# Nanobody edits against small nuclear ribonucleoprotein Sm D2

The target, Sm D2: MELEQPEVPKEGEGVAGPLSMLADAVKNSTQVLIALRNNRKLLARVRAFDRHFNMVLENVSVFWTEKGGKGRGVKRAEDVEKDMFVSKMFLRGAGVVLVLKNPK

The starting nanobody, numbered sequentially rather than by an antibody scheme: QVQLQESGGGLVQPGGSLRLSCAASGFTVRISLNNWVRQAPEKGLEWVSAIFGRRGLTMYKDSVKGRFTVSRDNAKNTLYLQMNSLKPEDAAQYYCAKQGFDRPGDYAYRGQGTQVTVSS

Predicted starting complex, target first:
């Protein structure tokens, strides 16, 4: 059974796909920014992961945007960035759109 | 409604510098995840750099770290990529891209691009 992935890195020597980036991030304790399908972003350290991008995350900052209030004439409310902190989280890989490594 | 327009590309010698600009409208660069991506002929899109959120968290592909600097001017709603110590492998069409919502492959919003050519 083959799993469908949006971008499947080719295996072999020197492959620099998303899984190799996660392996590097775990090895170096590097933060990552994870974009989710529900418009949330996670800034976290990856403790563990699998080939399906399921992850155990630590020190997680969760970010999302909320629409401002309903506009009335020329007055309009800005979208507002919200955040919260979660010390440990399990993330299912199915919700992951993009992972970016945050270099020091 | 989202529009992005890149500029500032050109021809430089190896070791040279360029500063790319990306004028954005239809969204606020300060509160979004904004990316620079590039595409060389007959290659796929390659992520280069990003800047995210109110704190301006910056992120870079390893091969450009230390040479490229992403920044923004929130008052002008404009993104920048300062590229120093340019190498031939940096030659590409450069795009600024806003991550879309609810879609895989999330560079759905980008401009026409600006060409960077590096030749000795």

All structures and binding effects here are model predictions, and experiments might show something different.

## Threonine at 34, tyrosine at 101

Problem: Assess whether giving the binder threonine in place of Asn34 and tyrosine in place of Phe101 damages binding.

Solution: It doesn't; predicted binding improves. Position 34 in CDR1 has no steady target contact either way, and both rings at 101 in CDR3 rest against target Asn39. The pose shifts, bringing binder Gln99 against target Val97 and moving binder Leu57 from target Asn102 to Pro103. Neither edit can take sole credit. This mutant becomes the parent, the design that further edits build on.

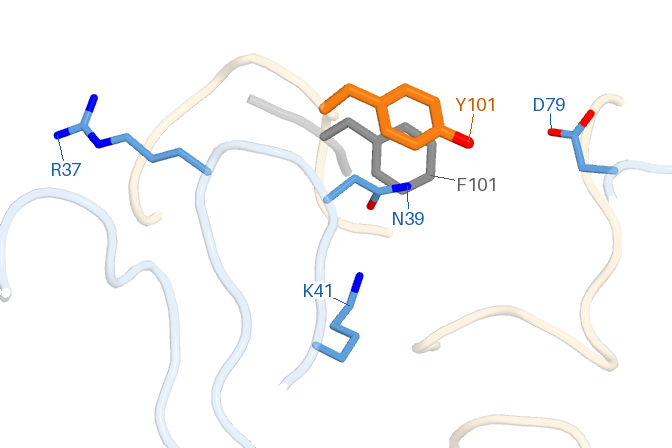
Tyrosine in place of Phe101, with the old side chain gray, the new one orange, and target Arg37, Asn39, Lys41 and Asp79 blue. Here and below, any dashes link polar atoms that lie close in one sampled model; a bond that most other predictions lack is treated as absent in the text.

## Alanine at 30, tyrosine at 33

Problem: True or false: alanine in place of Arg30 and tyrosine in place of the binder's Leu33 would boost affinity.

Solution: False; predicted affinity falls sharply, and the parent stays. In the parent's CDR1, Arg30 forms a salt bridge with target Glu78, while Leu33 nestles against the target's own Leu33, Lys41 and Leu100. The mutant cannot be placed reliably on the target. The lost charge, crowding by the larger ring, or both may be responsible.

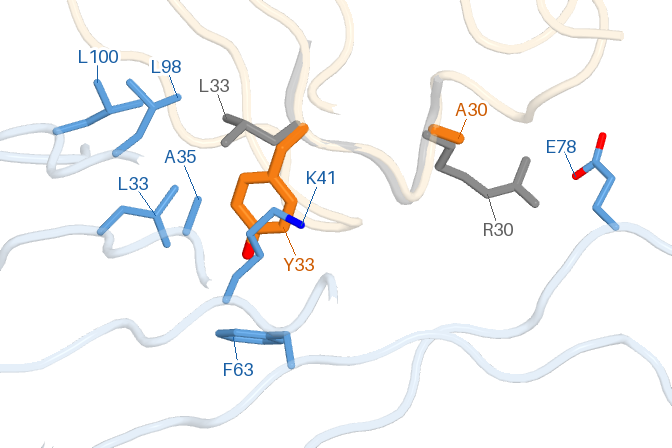
Alanine in place of Arg30 and tyrosine in place of binder Leu33, overlaid on the parent's pose with target Leu33, Lys41, Glu78 and Leu100.

## Leucine at 35, asparagine at 101

Problem: Would a mutant with leucine in place of Asn35 and asparagine in place of Tyr101 bind more weakly than the parent, or more strongly?

Solution: More strongly, the model predicts, and both edits carry forward. Either residue at 35 only grazes target Leu98 and Leu100. Position 101 trades packing against target Asn39 for a light touch on Arg37, and as the pose shifts, binder Leu57 leaves target Pro103. These contacts don't explain the gain.

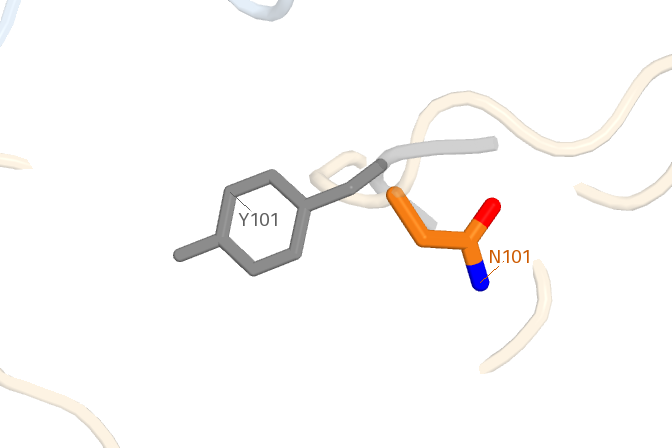
Asparagine in place of Tyr101, with the parent overlaid on the mutant's pose.

## Arginine at 52, tryptophan at 57

Problem: Does arginine in place of Phe52, with tryptophan in place of Leu57, weaken or strengthen binding?

Solution: It greatly weakens predicted binding, so both CDR2 edits are dropped. The parent's Phe52 lies against target Leu33, Lys41 and Phe63, and its Leu57 against target Lys104. No dependable pose emerges for the mutant. Arginine plausibly suits a greasy patch beside a lysine poorly, though tryptophan's bulk could also contribute.

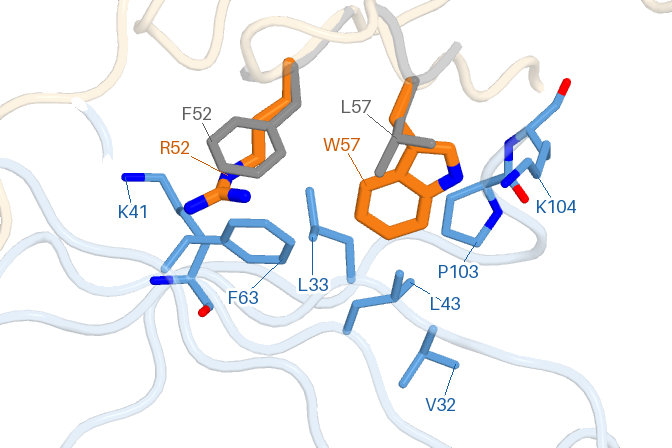
Arginine in place of Phe52 and tryptophan in place of Leu57, overlaid on the parent's pose with target Leu33, Lys41, Phe63 and Lys104.

## Methionine at 50, threonine at 107

Problem: Assess whether methionine in place of Ala50 and threonine in place of Tyr107 damage binding.

Solution: They do; modelled binding suffers badly, and the parent stands. Ala50 in CDR2 only brushes target Leu100, whereas methionine presses against it and target Leu33. In CDR3, threonine loses the tyrosine's contact with target Leu98. The pose shifts: binder Met59 leaves target Leu100, and binder Asp62 swaps a salt bridge with target Lys101 for packing against Pro103. The new packing apparently fails to repay the losses, and either edit could be to blame.

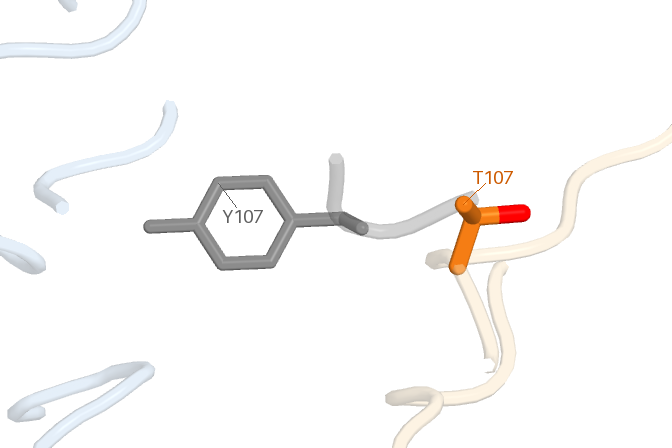
Threonine in place of Tyr107, with the parent overlaid on the mutant's pose.

## Glutamine at 54

Problem: True or false: glutamine in place of Arg54 would raise affinity.

Solution: False; computed affinity stays about level, and Arg54 remains. Both side chains at this CDR2 position lean on target Glu81. In a shifted pose, glutamine adds hydrogen bonds involving its own backbone and that of Glu81. These may merely replace bonds to water, or offset a lost attraction between opposite charges.

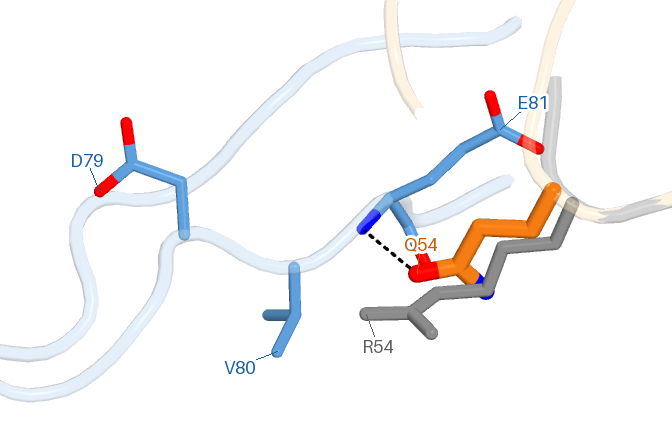
Glutamine in place of Arg54, with target Asp79, Val80 and Glu81.

## Proline at 106

Problem: Would the mutant with proline in place of Asp106 bind more weakly or more strongly than the parent?

Solution: More strongly, by prediction, and it becomes the new parent. Asp106 in CDR3 has no lasting contact, while proline settles against target Glu7, Val97 and Leu98. The pose shifts, and binder Asn101 gains a hydrogen bond to target Asn39. A nonpolar ring probably suits these hydrophobic strand residues and the nearby glutamate better than a negative charge does, and it may also stiffen the loop.

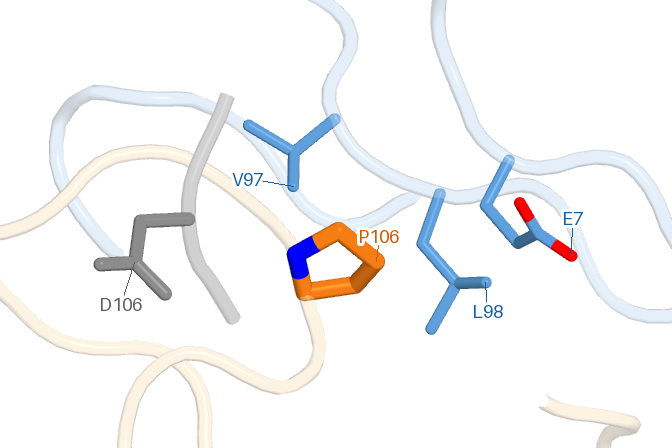
Proline in place of Asp106, with the previous parent overlaid on the new pose beside target Glu7, Val97 and Leu98.

## Leucine at 30 and 52

Problem: Does leucine in place of both Arg30 and Phe52 weaken or strengthen binding?

Solution: It weakens predicted binding, and neither edit is kept. Leu30 gives up the salt bridge to target Glu78 and finds no steady replacement. Leu52 still meets target Leu33, Lys41 and Phe63, but offers less surface than phenylalanine. The salt bridge is the visible loss, although thinner packing could matter too.

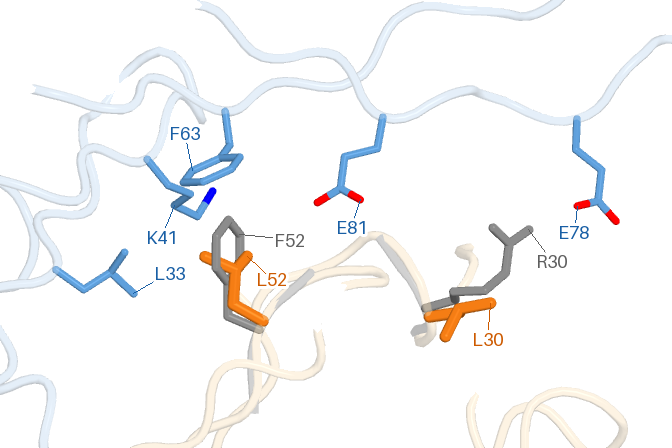
Leucine in place of Arg30 and Phe52, with target Leu33, Lys41, Phe63, Glu78 and Glu81.

## Threonine at 57

Problem: Assess whether threonine in place of Leu57 harms binding.

Solution: It does; binding is expected to suffer, so Leu57 stays. In the current parent, this leucine sits against target Leu43 and Asn102, which threonine only skims. The shorter, more polar side chain seems to lack the reach and hydrophobic surface to cover Leu43.

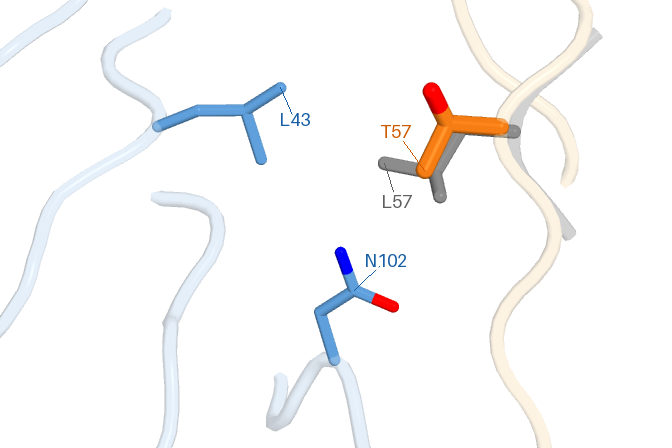
Threonine in place of Leu57, with target Leu43 and Asn102.

## Lysine at 107

Problem: True or false: lysine in place of Tyr107 would boost affinity.

Solution: False; predicted affinity goes down, and the parent is unchanged. Tyr107 now rests against target Glu7, whereas lysine forms a salt bridge with target Glu4. The pose shifts, and binder Asn101 gains packing against target Asn39, but binder Pro106 loses target Leu98. The new charge pair may be worth less than the hydrophobic contact lost next door.

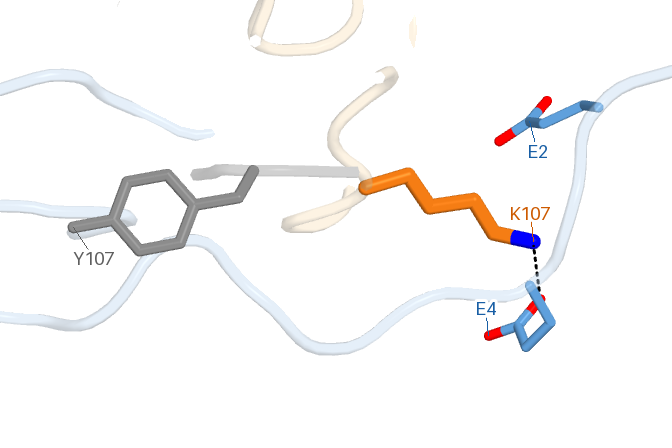
Lysine in place of Tyr107, with the parent overlaid on the mutant's pose beside target Glu2 and Glu4.

## Serine at 57, lysine at 107

Problem: Would serine in place of Leu57, together with lysine in place of Tyr107, make binding weaker or stronger?

Solution: Far weaker, according to the model, so the parent stays. The edits remove side chains that contact target Leu43, Asn102 and Glu7, and the mutant finds no convincing pose. Lysine is already unfavorable alone, and serine is even smaller than the threonine tried at 57, so the penalties plausibly add up.

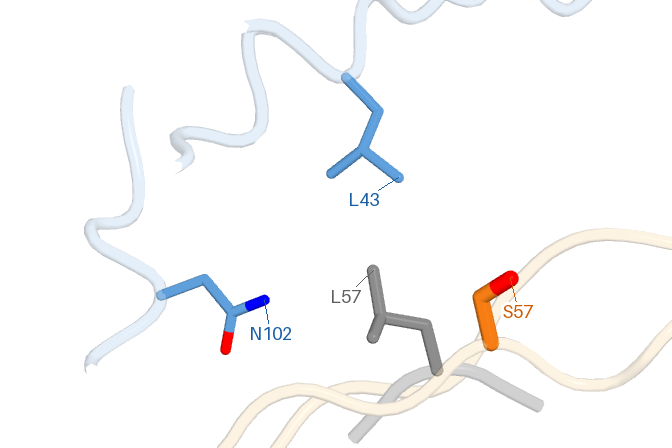
Serine in place of Leu57, with target Leu43 and Asn102.

## Phenylalanine at 107

Problem: Does phenylalanine in place of Tyr107 weaken or strengthen binding?

Solution: Neither; predicted binding is roughly steady, and the parent keeps tyrosine. Without the hydroxyl, the ring no longer makes consistent contact with target Glu7. That contact therefore appears to contribute little, which suggests that lysine's cost lies elsewhere, perhaps in losing the ring or shifting the pose.

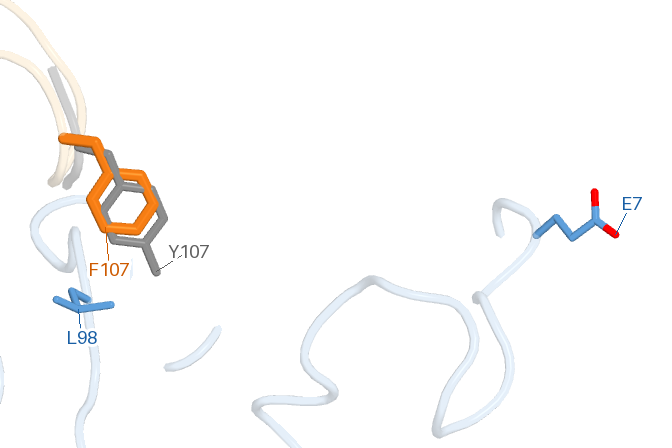
Phenylalanine in place of Tyr107, with target Glu7 and Leu98.

## Lysine at 52, threonine at 59

Problem: Assess whether lysine in place of Phe52 and threonine in place of Met59 damage binding.

Solution: They do; computed binding drops steeply, and both are discarded. In the parent's CDR2, Phe52 covers target Leu33, Lys41 and Phe63, and Met59 covers target Leu33, Leu100 and Pro103. The mutant has no trustworthy pose. As with arginine, a positive charge at 52 is a likely problem, but shortening residue 59 could also uncover the hydrophobic patch.

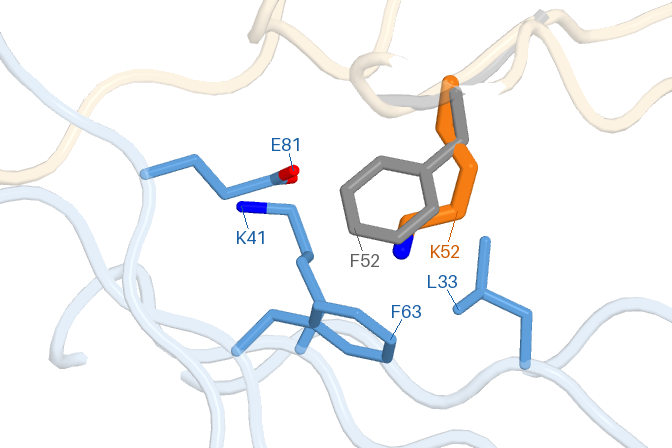
Lysine in place of Phe52, overlaid on the parent's pose with target Leu33, Lys41, Phe63 and Glu81.

## Histidine at 107

Problem: True or false: histidine in place of Tyr107 would increase affinity.

Solution: False; modelled affinity hardly moves, and the edit is not kept. Histidine loses the contact with target Glu7. Binder Gln99 exchanges its hydrogen bond to the backbone of target Leu36 for one to Lys41 and packing against Ala35, while the backbone of binder Asn101 bonds to target Asn39. These changes may balance out, and another flat ring seems acceptable here.

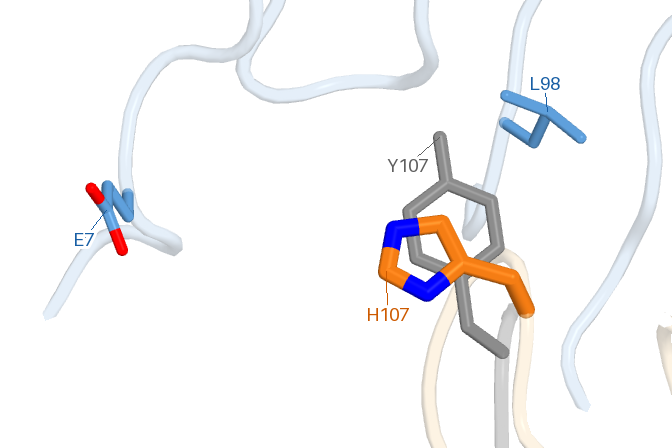
Histidine in place of Tyr107, with target Glu7 and Leu98.

## Valine at 58

Problem: Would the mutant with valine in place of Thr58 bind more weakly than the parent, or more strongly?

Solution: Probably neither; the predictions are roughly equal, and Thr58 stays. This CDR2 threonine lightly touches target Pro103, while valine forms a backbone-to-backbone hydrogen bond with target Lys104. A bond to the last residue of a chain, which is often mobile, may be worth little.

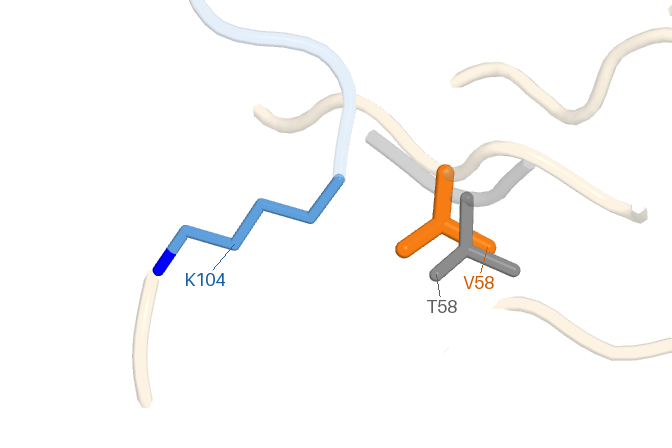
Valine in place of Thr58, with target Lys104.

## Lysine at 53

Problem: Does lysine in place of Gly53 weaken or strengthen binding?

Solution: It weakens predicted binding severely, so glycine remains. Gly53 only just reaches target Glu81, and despite lysine's complementary charge, the mutant has no reliable placement. Glycine fits tight spaces and unusual backbone angles, so lysine may crowd the interface or distort CDR2 beside binder Phe52. The contacts alone don't settle it.

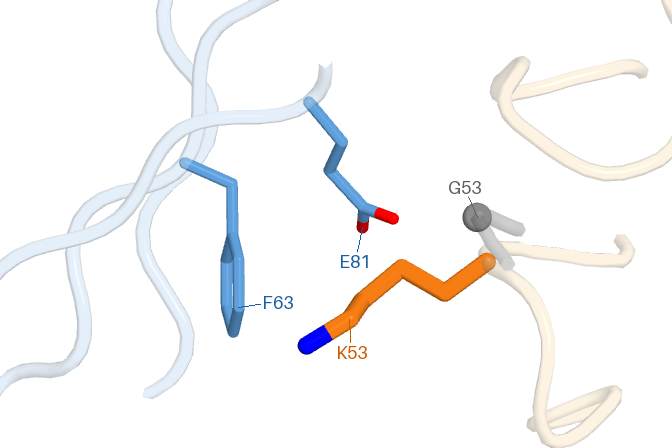
Lysine in place of Gly53, with target Phe63 and Glu81.

## Glutamate at 106

Problem: Assess whether glutamate in place of Pro106 hurts binding.

Solution: It does; predicted binding declines, and proline is retained. Glutamate keeps none of the packing against target Glu7, Val97 and Leu98. The pose shifts, and binder Gln99 loses its hydrogen bond to the backbone of target Leu36. Like aspartate before it, glutamate seems ill suited to a hydrophobic surface with an acidic neighbor.

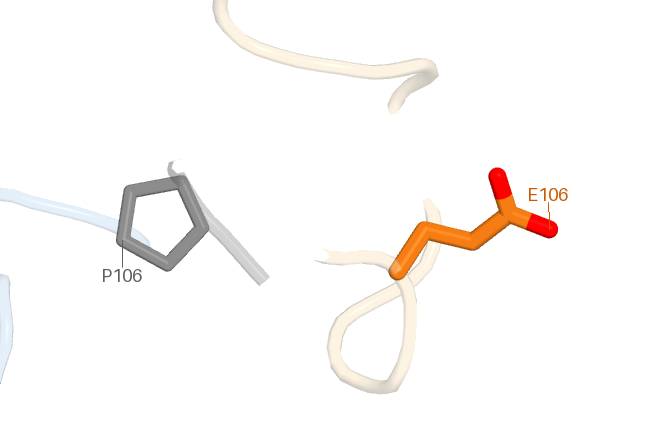
Glutamate in place of Pro106, with the parent overlaid on the mutant's pose.

## Tyrosine at 59, phenylalanine at 107

Problem: True or false: tyrosine in place of Met59 and phenylalanine in place of Tyr107 would boost affinity.

Solution: False; expected affinity is about the same, and the parent stays. Tyr59 preserves the contacts with target Leu33 and Leu100 and swaps Pro103 for Lys101, while Phe107 again lets go of target Glu7. The binder's backbone gains a hydrogen bond from Thr58 to target Asn102 and loses one from Arg54 to target Glu81. Since Phe107 alone is neutral, tyrosine looks like a fair substitute for methionine.

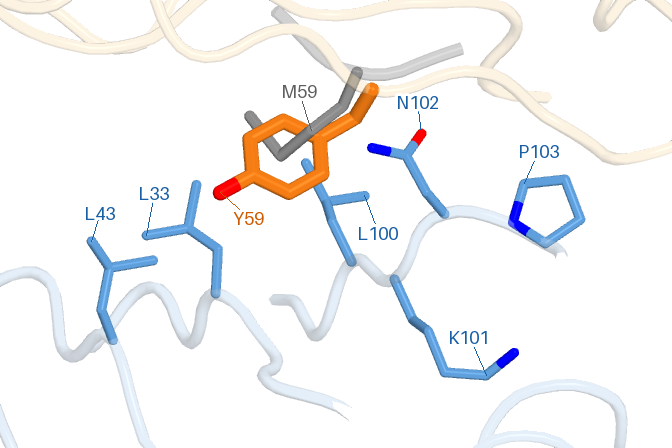
Tyrosine in place of Met59, with target Leu33, Leu100, Lys101 and Pro103.

## What Sm D2 wants from a binder

The best design overall is the mutant that introduces Pro106. It carries threonine in place of Asn34, leucine in place of Asn35, asparagine in place of Phe101 and proline in place of Asp106. Its interface is modelled with confidence, and it is predicted to bind far better than the start.

Its sequence: QVQLQESGGGLVQPGGSLRLSCAASGFTVRISLTLWVRQAPEKGLEWVSAIFGRRGLTMYKDSVKGRFTVSRDNAKNTLYLQMNSLKPEDAAQYYCAKQGNDRPGPYAYRGQGTQVTVSS

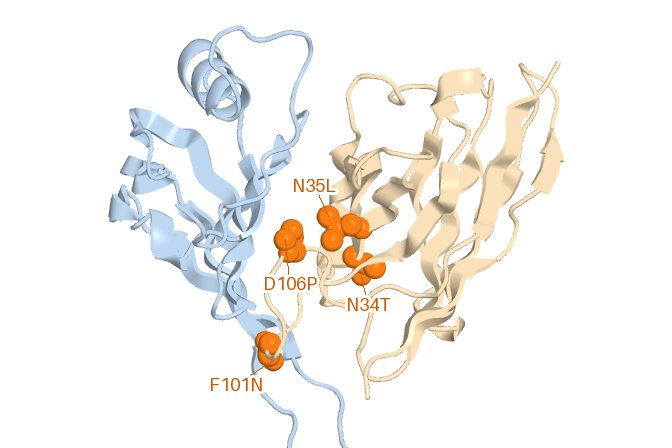
The whole final complex, with the target pale blue, the binder pale orange and the side chains that differ from the start as orange spheres.

The predictions favor hydrophobic cover over the target's strands, around Leu33, Leu43, Phe63, Val97, Leu98 and Leu100. The binder supplies it through Leu33, framework Trp47, Phe52, Leu57, Met59 and Pro106. Single edits give the clearest support for proline at 106 and leucine at 57. Paired edits suggest keeping phenylalanine at 52, leucine at 33 and a large, uncharged side chain such as methionine or tyrosine at 59.

Around that patch, the favored design pairs binder Arg30 with target Glu78, and hydrogen-bonds binder Gln99 and Asn101 to the target's Leu36 backbone and Asn39, respectively. The binder does better with glycine than lysine at 53, and it tolerates glutamine at 54, valine at 58 and any of the aromatic rings tried at 107.

The predictions argue against acidic residues at 106, small polar ones at 57, lysine at 107 and, less certainly, positive charge at 52. An added salt bridge or hydrogen bond does not by itself improve predicted binding, so preserving the hydrophobic packing comes first.